Student: The target is the FAD-binding domain of VuuB, the ferric vulnibactin reductase of Vibrio vulnificus: VYPMLLDFVRKETISKNLLRVTLTGEDLIGFPEDQNGSHIKVFFPNQASGILQLPVREGDNVIWPEHKPVPRAYSVRQYRAAVNELDIDFVTHGEETPGGGWALKADIGSQIGLIGPAGPDPLI

The starting binder is a nanobody: QLQLVESGGGLVQAGGSMRLSCAASGTNPVYLMGWHRQAPGKQRELVAKILLPYTDYDDSVKGRFTISRDNTKNTVYLQMNSLKVEDTAVYYCAARLSRRDYPEYWGQGTQVTVSS

Modelled complex:
Amino acid sequence: VYPMLLDFVRKETISKNLLRVTLTGEDLIGFPEDQNGSHIKVFFPNQASGILQLPVREGDNVIWPEHKPVPRAYSVRQYRAAVNELDIDFVTHGEETPGGGWALKADIGSQIGLIGPAGPDPLI
Amino acid sequence: QLQLVESGGGLVQAGGSMRLSCAASGTNPVYLMGWHRQAPGKQRELVAKILLPYTDYDDSVKGRFTISRDNTKNTVYLQMNSLKVEDTAVYYCAARLSRRDYPEYWGQGTQVTVSS
């Protein structure tokens, strides 16, 4: 599935401006293990509407939805296949930012889109 | 079309217990279910949500309330223990039908009154 739709599970403050968010969802099943540090693109809800809709690919075209999501680059912190959970660390700079702000406000029911992993350098 | 029907509300003495139920009719499965409450003159507030196996609670009810869900009956429950007068409110069941759709569905509400 492309992009994946993921559901917020929980968050943990790691340090003053760093939140670890745990995500799950059926689209995440089969996510490759050992991808710590691998690049992902996260799609956040439209900032005006608060609605998350994801683009779809038809052939060579990407069809963007009415409520365009906000894409931002992140890295995989850890995927745990046994429980189908993915951790992503969010640097926070107040509630106004698309990624950090989303993470600060996220609760069960919050969702993001995700493409990846893609990138050459998982941690060894 | 999803319809939500709450039951189990009523009058209870402080310190007592009560169990609310909410049955969802329509499609199966229902994605996210939860309970909200609204006291007189206040805004509606979240009480608890369940997205199996995950649950979350408002801080004011942690340790006293337990949300659970029976997917075979498409029913969510709220077990309320150690009730306080400040828990008095209309309790609303809420559900989101699908992971990919936004709209939330609401029940008509059930009154819970906690007397001292």

How does it sit?

Tutor: All structures and binding outcomes here come from computation, not measurement. Numbering is sequential along each chain. From the binder's CDR1, Tyr31 hydrogen-bonds to target Asp7 and Gln111. In CDR2, Lys49 and Asp56 meet target Ile108, while Tyr54 lies against target Val9 and Thr24 and hydrogen-bonds to Glu85. In CDR3, Arg96 bonds to the backbone of target Gly109, and Arg99 and Arg100 form salt bridges with target Asp7 and Asp27, respectively.

Student: Is the binder worse after changing tyrosine 54 to lysine, aspartate 56 to phenylalanine and arginine 99 to threonine?

Tutor: Yes, predicted binding is far worse, with no reliable pose. Threonine cannot reproduce Arg99's salt bridge, and lysine lacks Tyr54's ring, but the three substitutions cannot be judged separately.

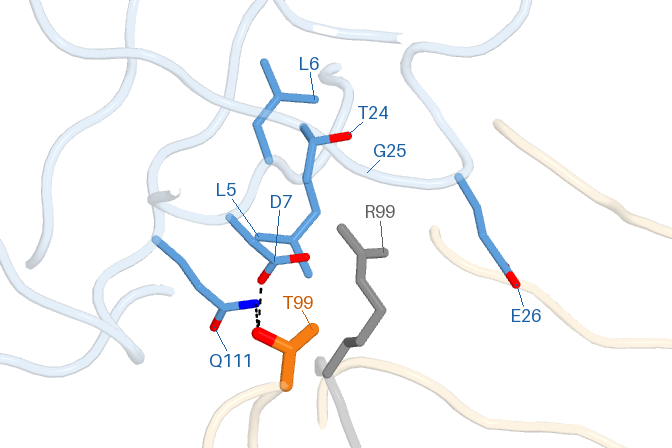
Arginine 99 to threonine near target Leu5, Asp7 and Gln111, with the old side chain gray, the new orange and target residues blue. Here and below, any dashes link polar atoms that lie close in one sampled model; the discussion ignores those that don't recur across predictions.

Student: True or false: with tyrosine 54 to asparagine and arginine 96 to isoleucine, it binds less well than the start.

Tutor: True, far less well in the prediction, and its placement is uncertain. Asparagine offers target Val9 less surface, and isoleucine's side chain cannot hydrogen-bond to target Gly109. Either could matter.

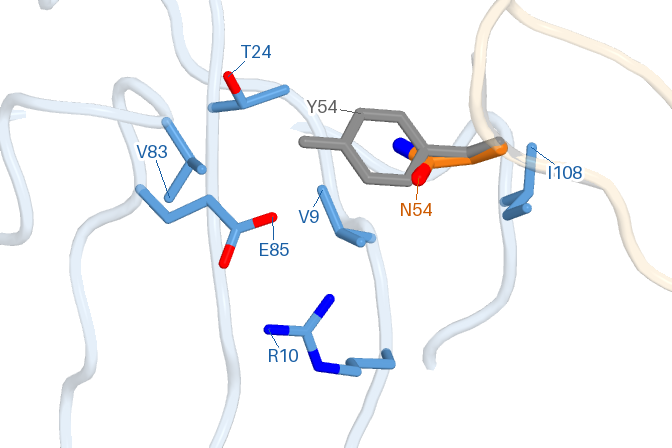
Tyrosine 54 to asparagine, laid onto the earlier pose, near target Val9, Thr24 and Glu85.

Student: Do arginine 96 to histidine and tyrosine 102 to phenylalanine make a better or worse binder?

Tutor: A worse one, as modelled, without a dependable pose. Phenylalanine keeps the ring that rests on target Ile51, so I suspect histidine falling short of target Gly109.

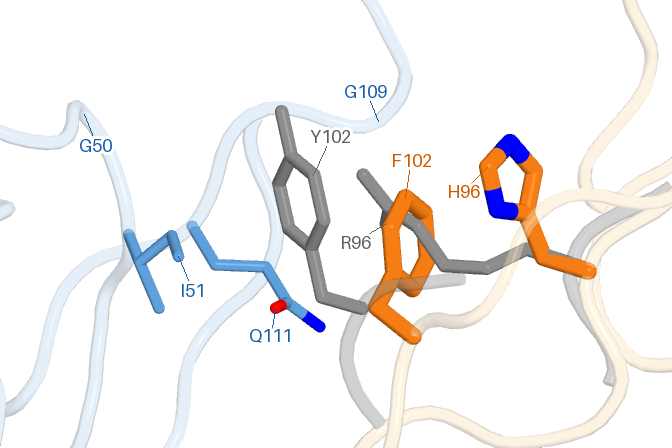
Arginine 96 to histidine and tyrosine 102 to phenylalanine, near target Ile51 and Gly109.

Student: Is arginine 96 to lysine with tyrosine 102 to glutamate a downgrade?

Tutor: Yes, a large predicted downgrade, with no clear docking. Lysine keeps the charge but lacks arginine's forked hydrogen-bonding tip, and glutamate may suit the target's hydrophobic Ile51 poorly.

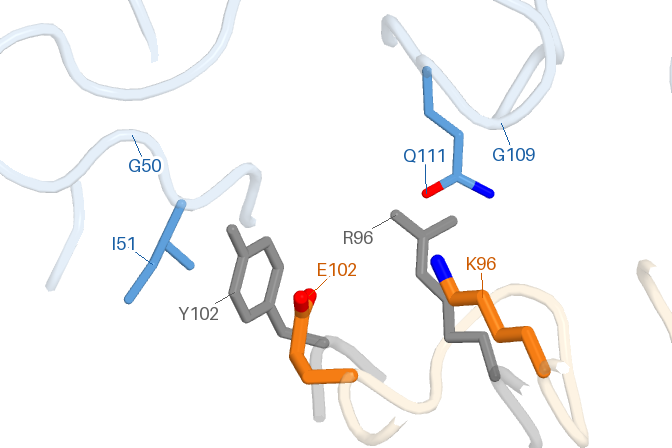
Arginine 96 to lysine and tyrosine 102 to glutamate, near target Ile51 and Gly109.

Student: Should we expect improvement from tyrosine 54 to phenylalanine and tyrosine 102 to asparagine?

Tutor: No, expect a steep decline and an unresolved pose. Phenylalanine lacks the hydroxyl for bonding to target Glu85, and asparagine removes the ring beside target Ile51. Either loss might be responsible.

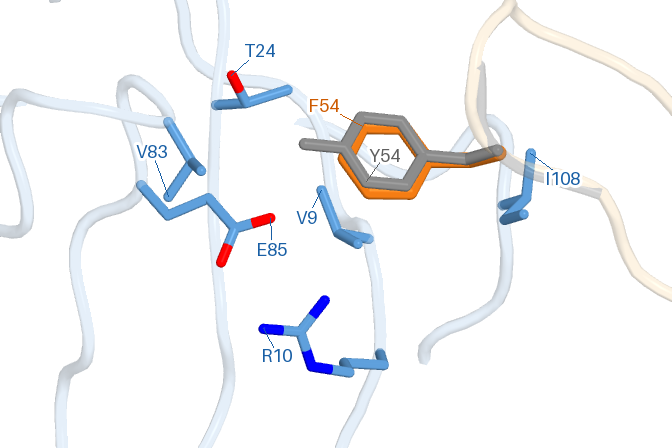
Tyrosine 54 to phenylalanine, laid onto the earlier pose, near target Val9 and Glu85.

Student: Is the aspartate 56 to glutamate variant predicted to bind more strongly?

Tutor: Yes, it appears to. Aspartate only rests against target Ile108; the longer glutamate also hydrogen-bonds to its backbone and contacts target Asp107. Binder Arg96 gains a bond to target Gln111 too. These gains seem to outweigh the like charge of Asp107, and this becomes the current lead.

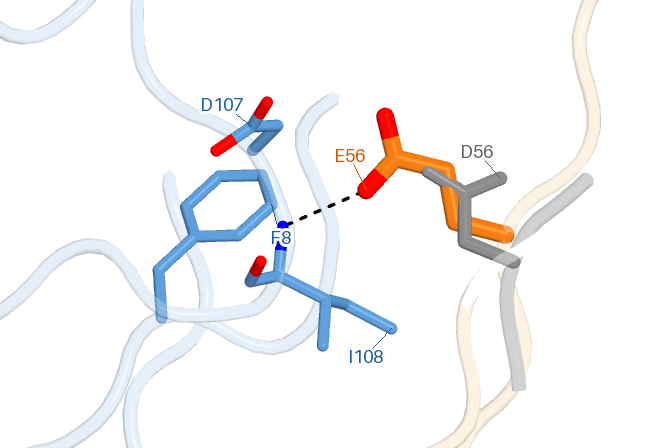
Aspartate 56 to glutamate, near target Asp107 and Ile108.

Student: Is the current lead worse after tyrosine 54 to asparagine and arginine 96 to serine?

Tutor: Yes, computed binding is far worse, with no trustworthy pose. Serine is probably too short for Arg96's bonds to target Gly109 and Gln111, and Tyr54's ring is missing again.

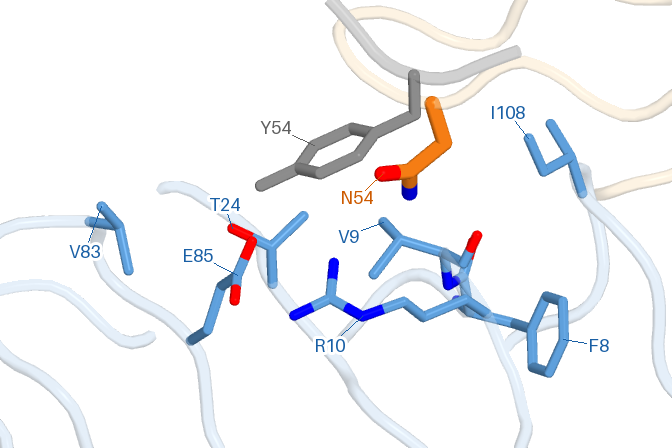
Tyrosine 54 to asparagine, laid onto the earlier pose, near target Val9, Thr24 and Glu85.

Student: True or false: leucine 32 to tyrosine with arginine 96 to serine weakens binding.

Tutor: True, greatly so in the prediction, which cannot place the binder reliably. Leu32 only grazes target Ile108 and Gly109. Tyrosine might crowd them, although losing Arg96 could be enough.

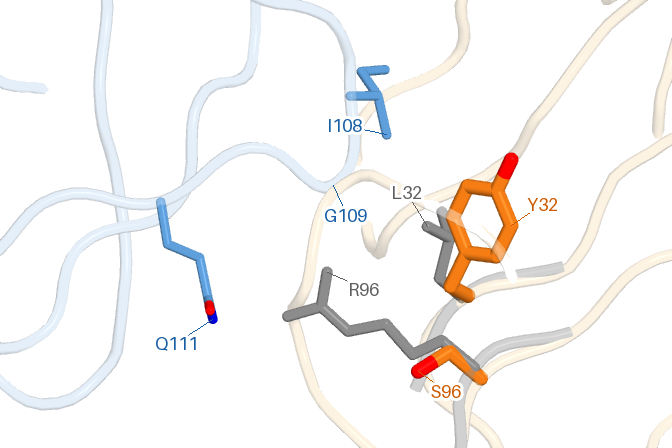
Leucine 32 to tyrosine and arginine 96 to serine, laid onto the earlier pose, near target Ile108 and Gly109.

Student: Better or worse with leucine 32 to glycine and arginine 99 to lysine?

Tutor: Far worse, as modelled, with no settled pose. Arg99 both pairs with target Asp7 and bonds to the backbone of target Leu5, and lysine may not manage both. Glycine could also loosen CDR1.

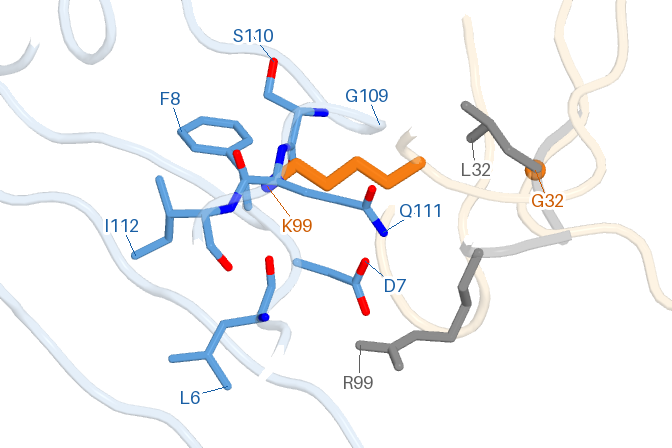
Leucine 32 to glycine and arginine 99 to lysine, laid onto the earlier pose, near target Asp7 and Gln111.

Student: Should asparagine 28 to aspartate with proline 53 to lysine count as a downgrade?

Tutor: No, a predicted upgrade, and both join the current lead. Neither original residue steadily touches the target. Asp28 stays clear, Lys53 merely brushes target Val83, and binder Tyr54 loses contact with target Thr24, so the contacts leave this gain unexplained.

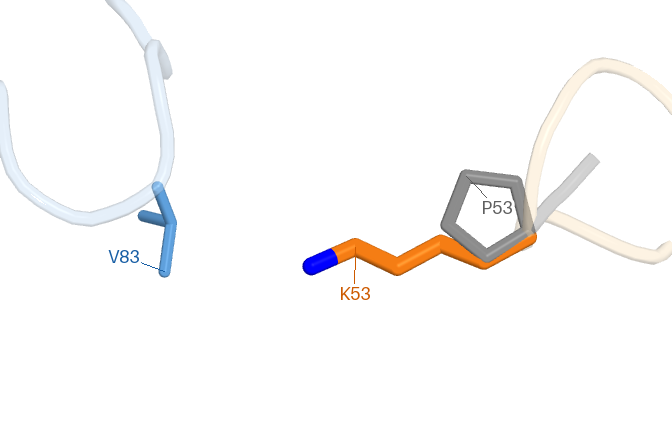
Proline 53 to lysine, near target Val83.

Student: Would tyrosine 102 to arginine improve the binder?

Tutor: No, expect no meaningful change. In the current lead, Tyr102 hydrogen-bonds to the backbone of target Leu52. Arginine makes no lasting contact, so that bond seems dispensable. The substitution is not kept.

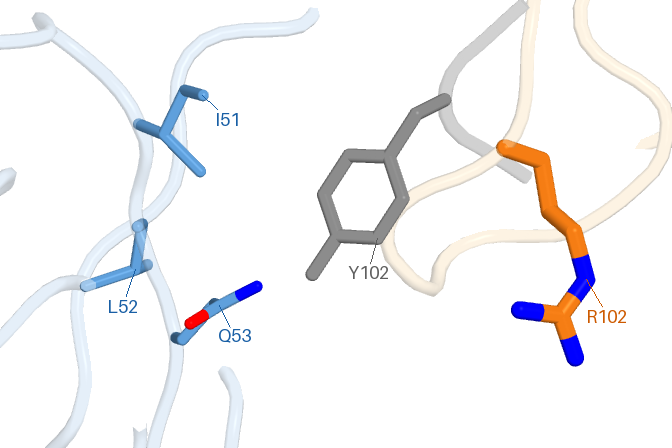
Tyrosine 102 to arginine, near target Ile51, Leu52 and Gln53.

Student: Is serine 98 to aspartate predicted to strengthen binding?

Tutor: No, it appears comparable. Neither residue holds a target contact, and although binder Tyr31 regains a bond to target Gln111, the current lead stands.

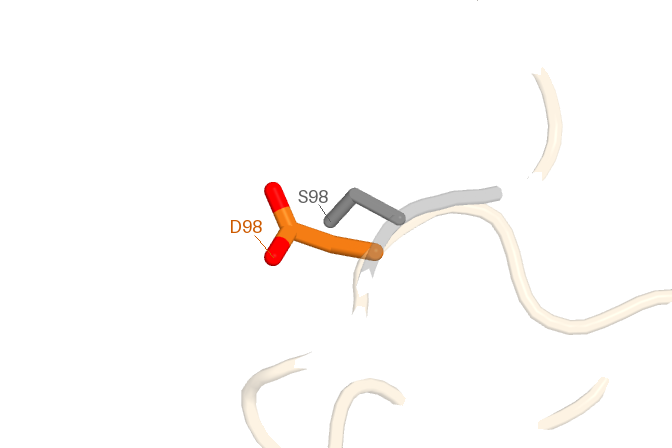
Serine 98 to aspartate, with no target residue close enough to draw.

Student: Is the binder worse after tyrosine 31 to phenylalanine?

Tutor: No, predicted binding is about the same. The hydrogen bond to target Asp7 goes, but the ring still lies against it, and binder Tyr54 again contacts target Thr24. The hydroxyl at 31 looks optional. The current lead is unchanged.

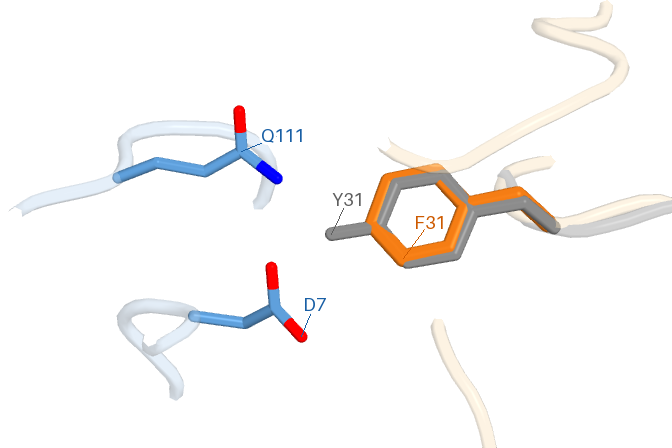
Tyrosine 31 to phenylalanine, near target Asp7 and Gln111.

Student: True or false: with leucine 32 to arginine, leucine 51 to arginine and arginine 99 to lysine, it falls behind the current lead.

Tutor: True, far behind in predicted binding, with no convincing pose. Binder Leu51 lies against target Asp7 and Ile108, and Leu32 skims Ile108. Two long, charged side chains may fit badly there, while lysine again may not replace Arg99's bonds.

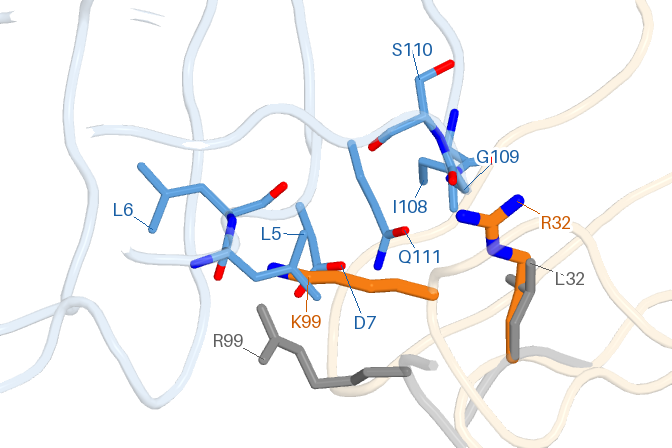
Leucine 32 to arginine and arginine 99 to lysine, laid onto the earlier pose, near target Asp7 and Ile108.

Student: Do tyrosine 31 to phenylalanine and tyrosine 102 to proline make it better or worse?

Tutor: Neither; modelled binding stays comparable, and the current lead stays. Phe31 still rests on target Asp7, while proline gives up the bond to target Leu52. Both tyrosines' hydrogen bonds seem expendable, even together.

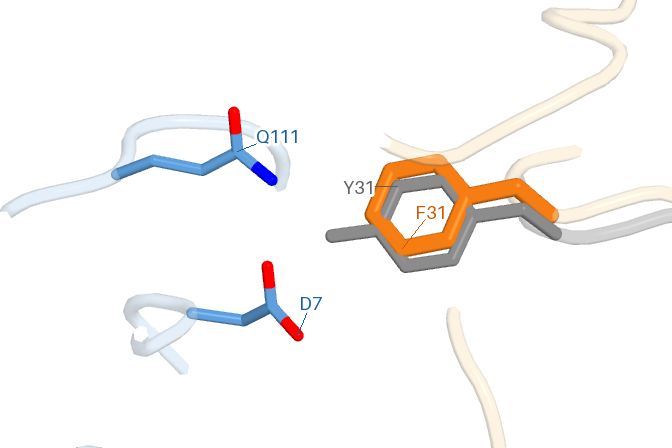
Tyrosine 31 to phenylalanine, near target Asp7 and Gln111.

Student: Is the variant with leucine 52 to glutamate, tyrosine 54 to asparagine and arginine 100 to tyrosine a downgrade?

Tutor: Yes, a large computed downgrade, with uncertain placement. In the current lead, binder Leu52 grazes target Thr24, Tyr54 engages target Val9 and Glu85, and Arg100 leans on target Leu5. Losing Tyr54 fits the earlier declines, but any of the three may contribute.

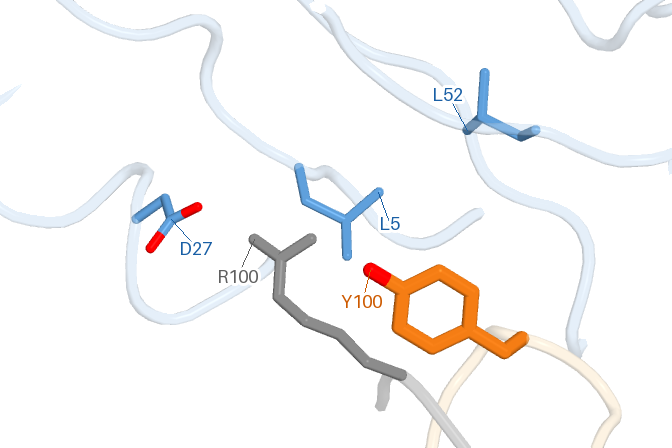
Arginine 100 to tyrosine, laid onto the earlier pose, near target Leu5 and Asp27.

Student: Should we expect improvement from tyrosine 31 to phenylalanine, tyrosine 102 to proline and proline 103 to arginine?

Tutor: Yes, improvement is expected, and all three are kept. Phe31 stays against target Asp7, and Pro102 loses the bond to target Leu52. That pair alone is neutral, which points to Arg103, at least in this combination. Neither proline nor arginine at 103 steadily touches the target, so the contacts do not say why.

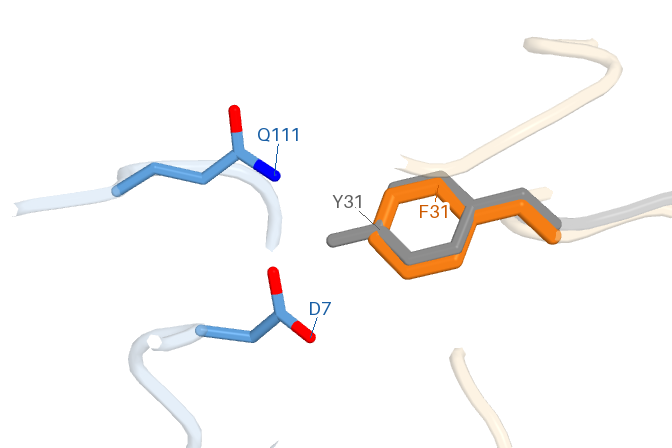
Tyrosine 31 to phenylalanine, near target Asp7 and Gln111.

Student: Which design is best overall?

Tutor: That variant: QLQLVESGGGLVQAGGSMRLSCAASGTDPVFLMGWHRQAPGKQRELVAKILLKYTEYDDSVKGRFTISRDNTKNTVYLQMNSLKVEDTAVYYCAARLSRRDPREYWGQGTQVTVSS

It carries Asp28, Phe31, Lys53, Glu56, Pro102 and Arg103. It is predicted to bind far better than the start, with moderate confidence in the interface.

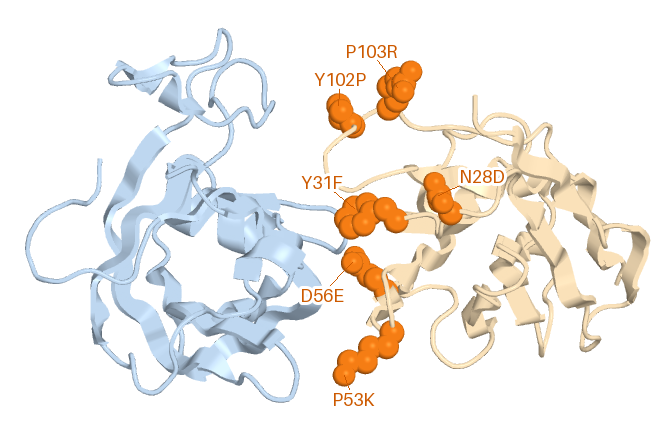
The final complex, with the target pale blue, the binder pale orange and side chains that differ from the start as orange spheres.

Student: What does this target want from a binder?

Tutor: The predictions favor long side chains that reach its exposed backbone and acidic residues. Binder Arg99 engages target Leu5, Asp7 and Gln111, Arg96 reaches target Gly109, and Arg100 pairs with target Asp27. Binder Lys49 and Glu56 both bond to the backbone of target Ile108, with Lys49 also pairing with target Asp107. For packing, they favor leucine at 51 against target Ile108, an aromatic ring at 31 against target Asp7, and tyrosine at 54 on target Val9, bonded to Glu85.

Binder position 102 tolerates arginine or proline, and Arg103 and the Asp28 and Lys53 pair are worth keeping despite little contact. The predictions argue against replacing binder Tyr54, Arg96 or Arg99, even conservatively, and for caution at Leu32. Every variant that changes one fares worse, though always alongside other substitutions, so their individual importance remains an inference.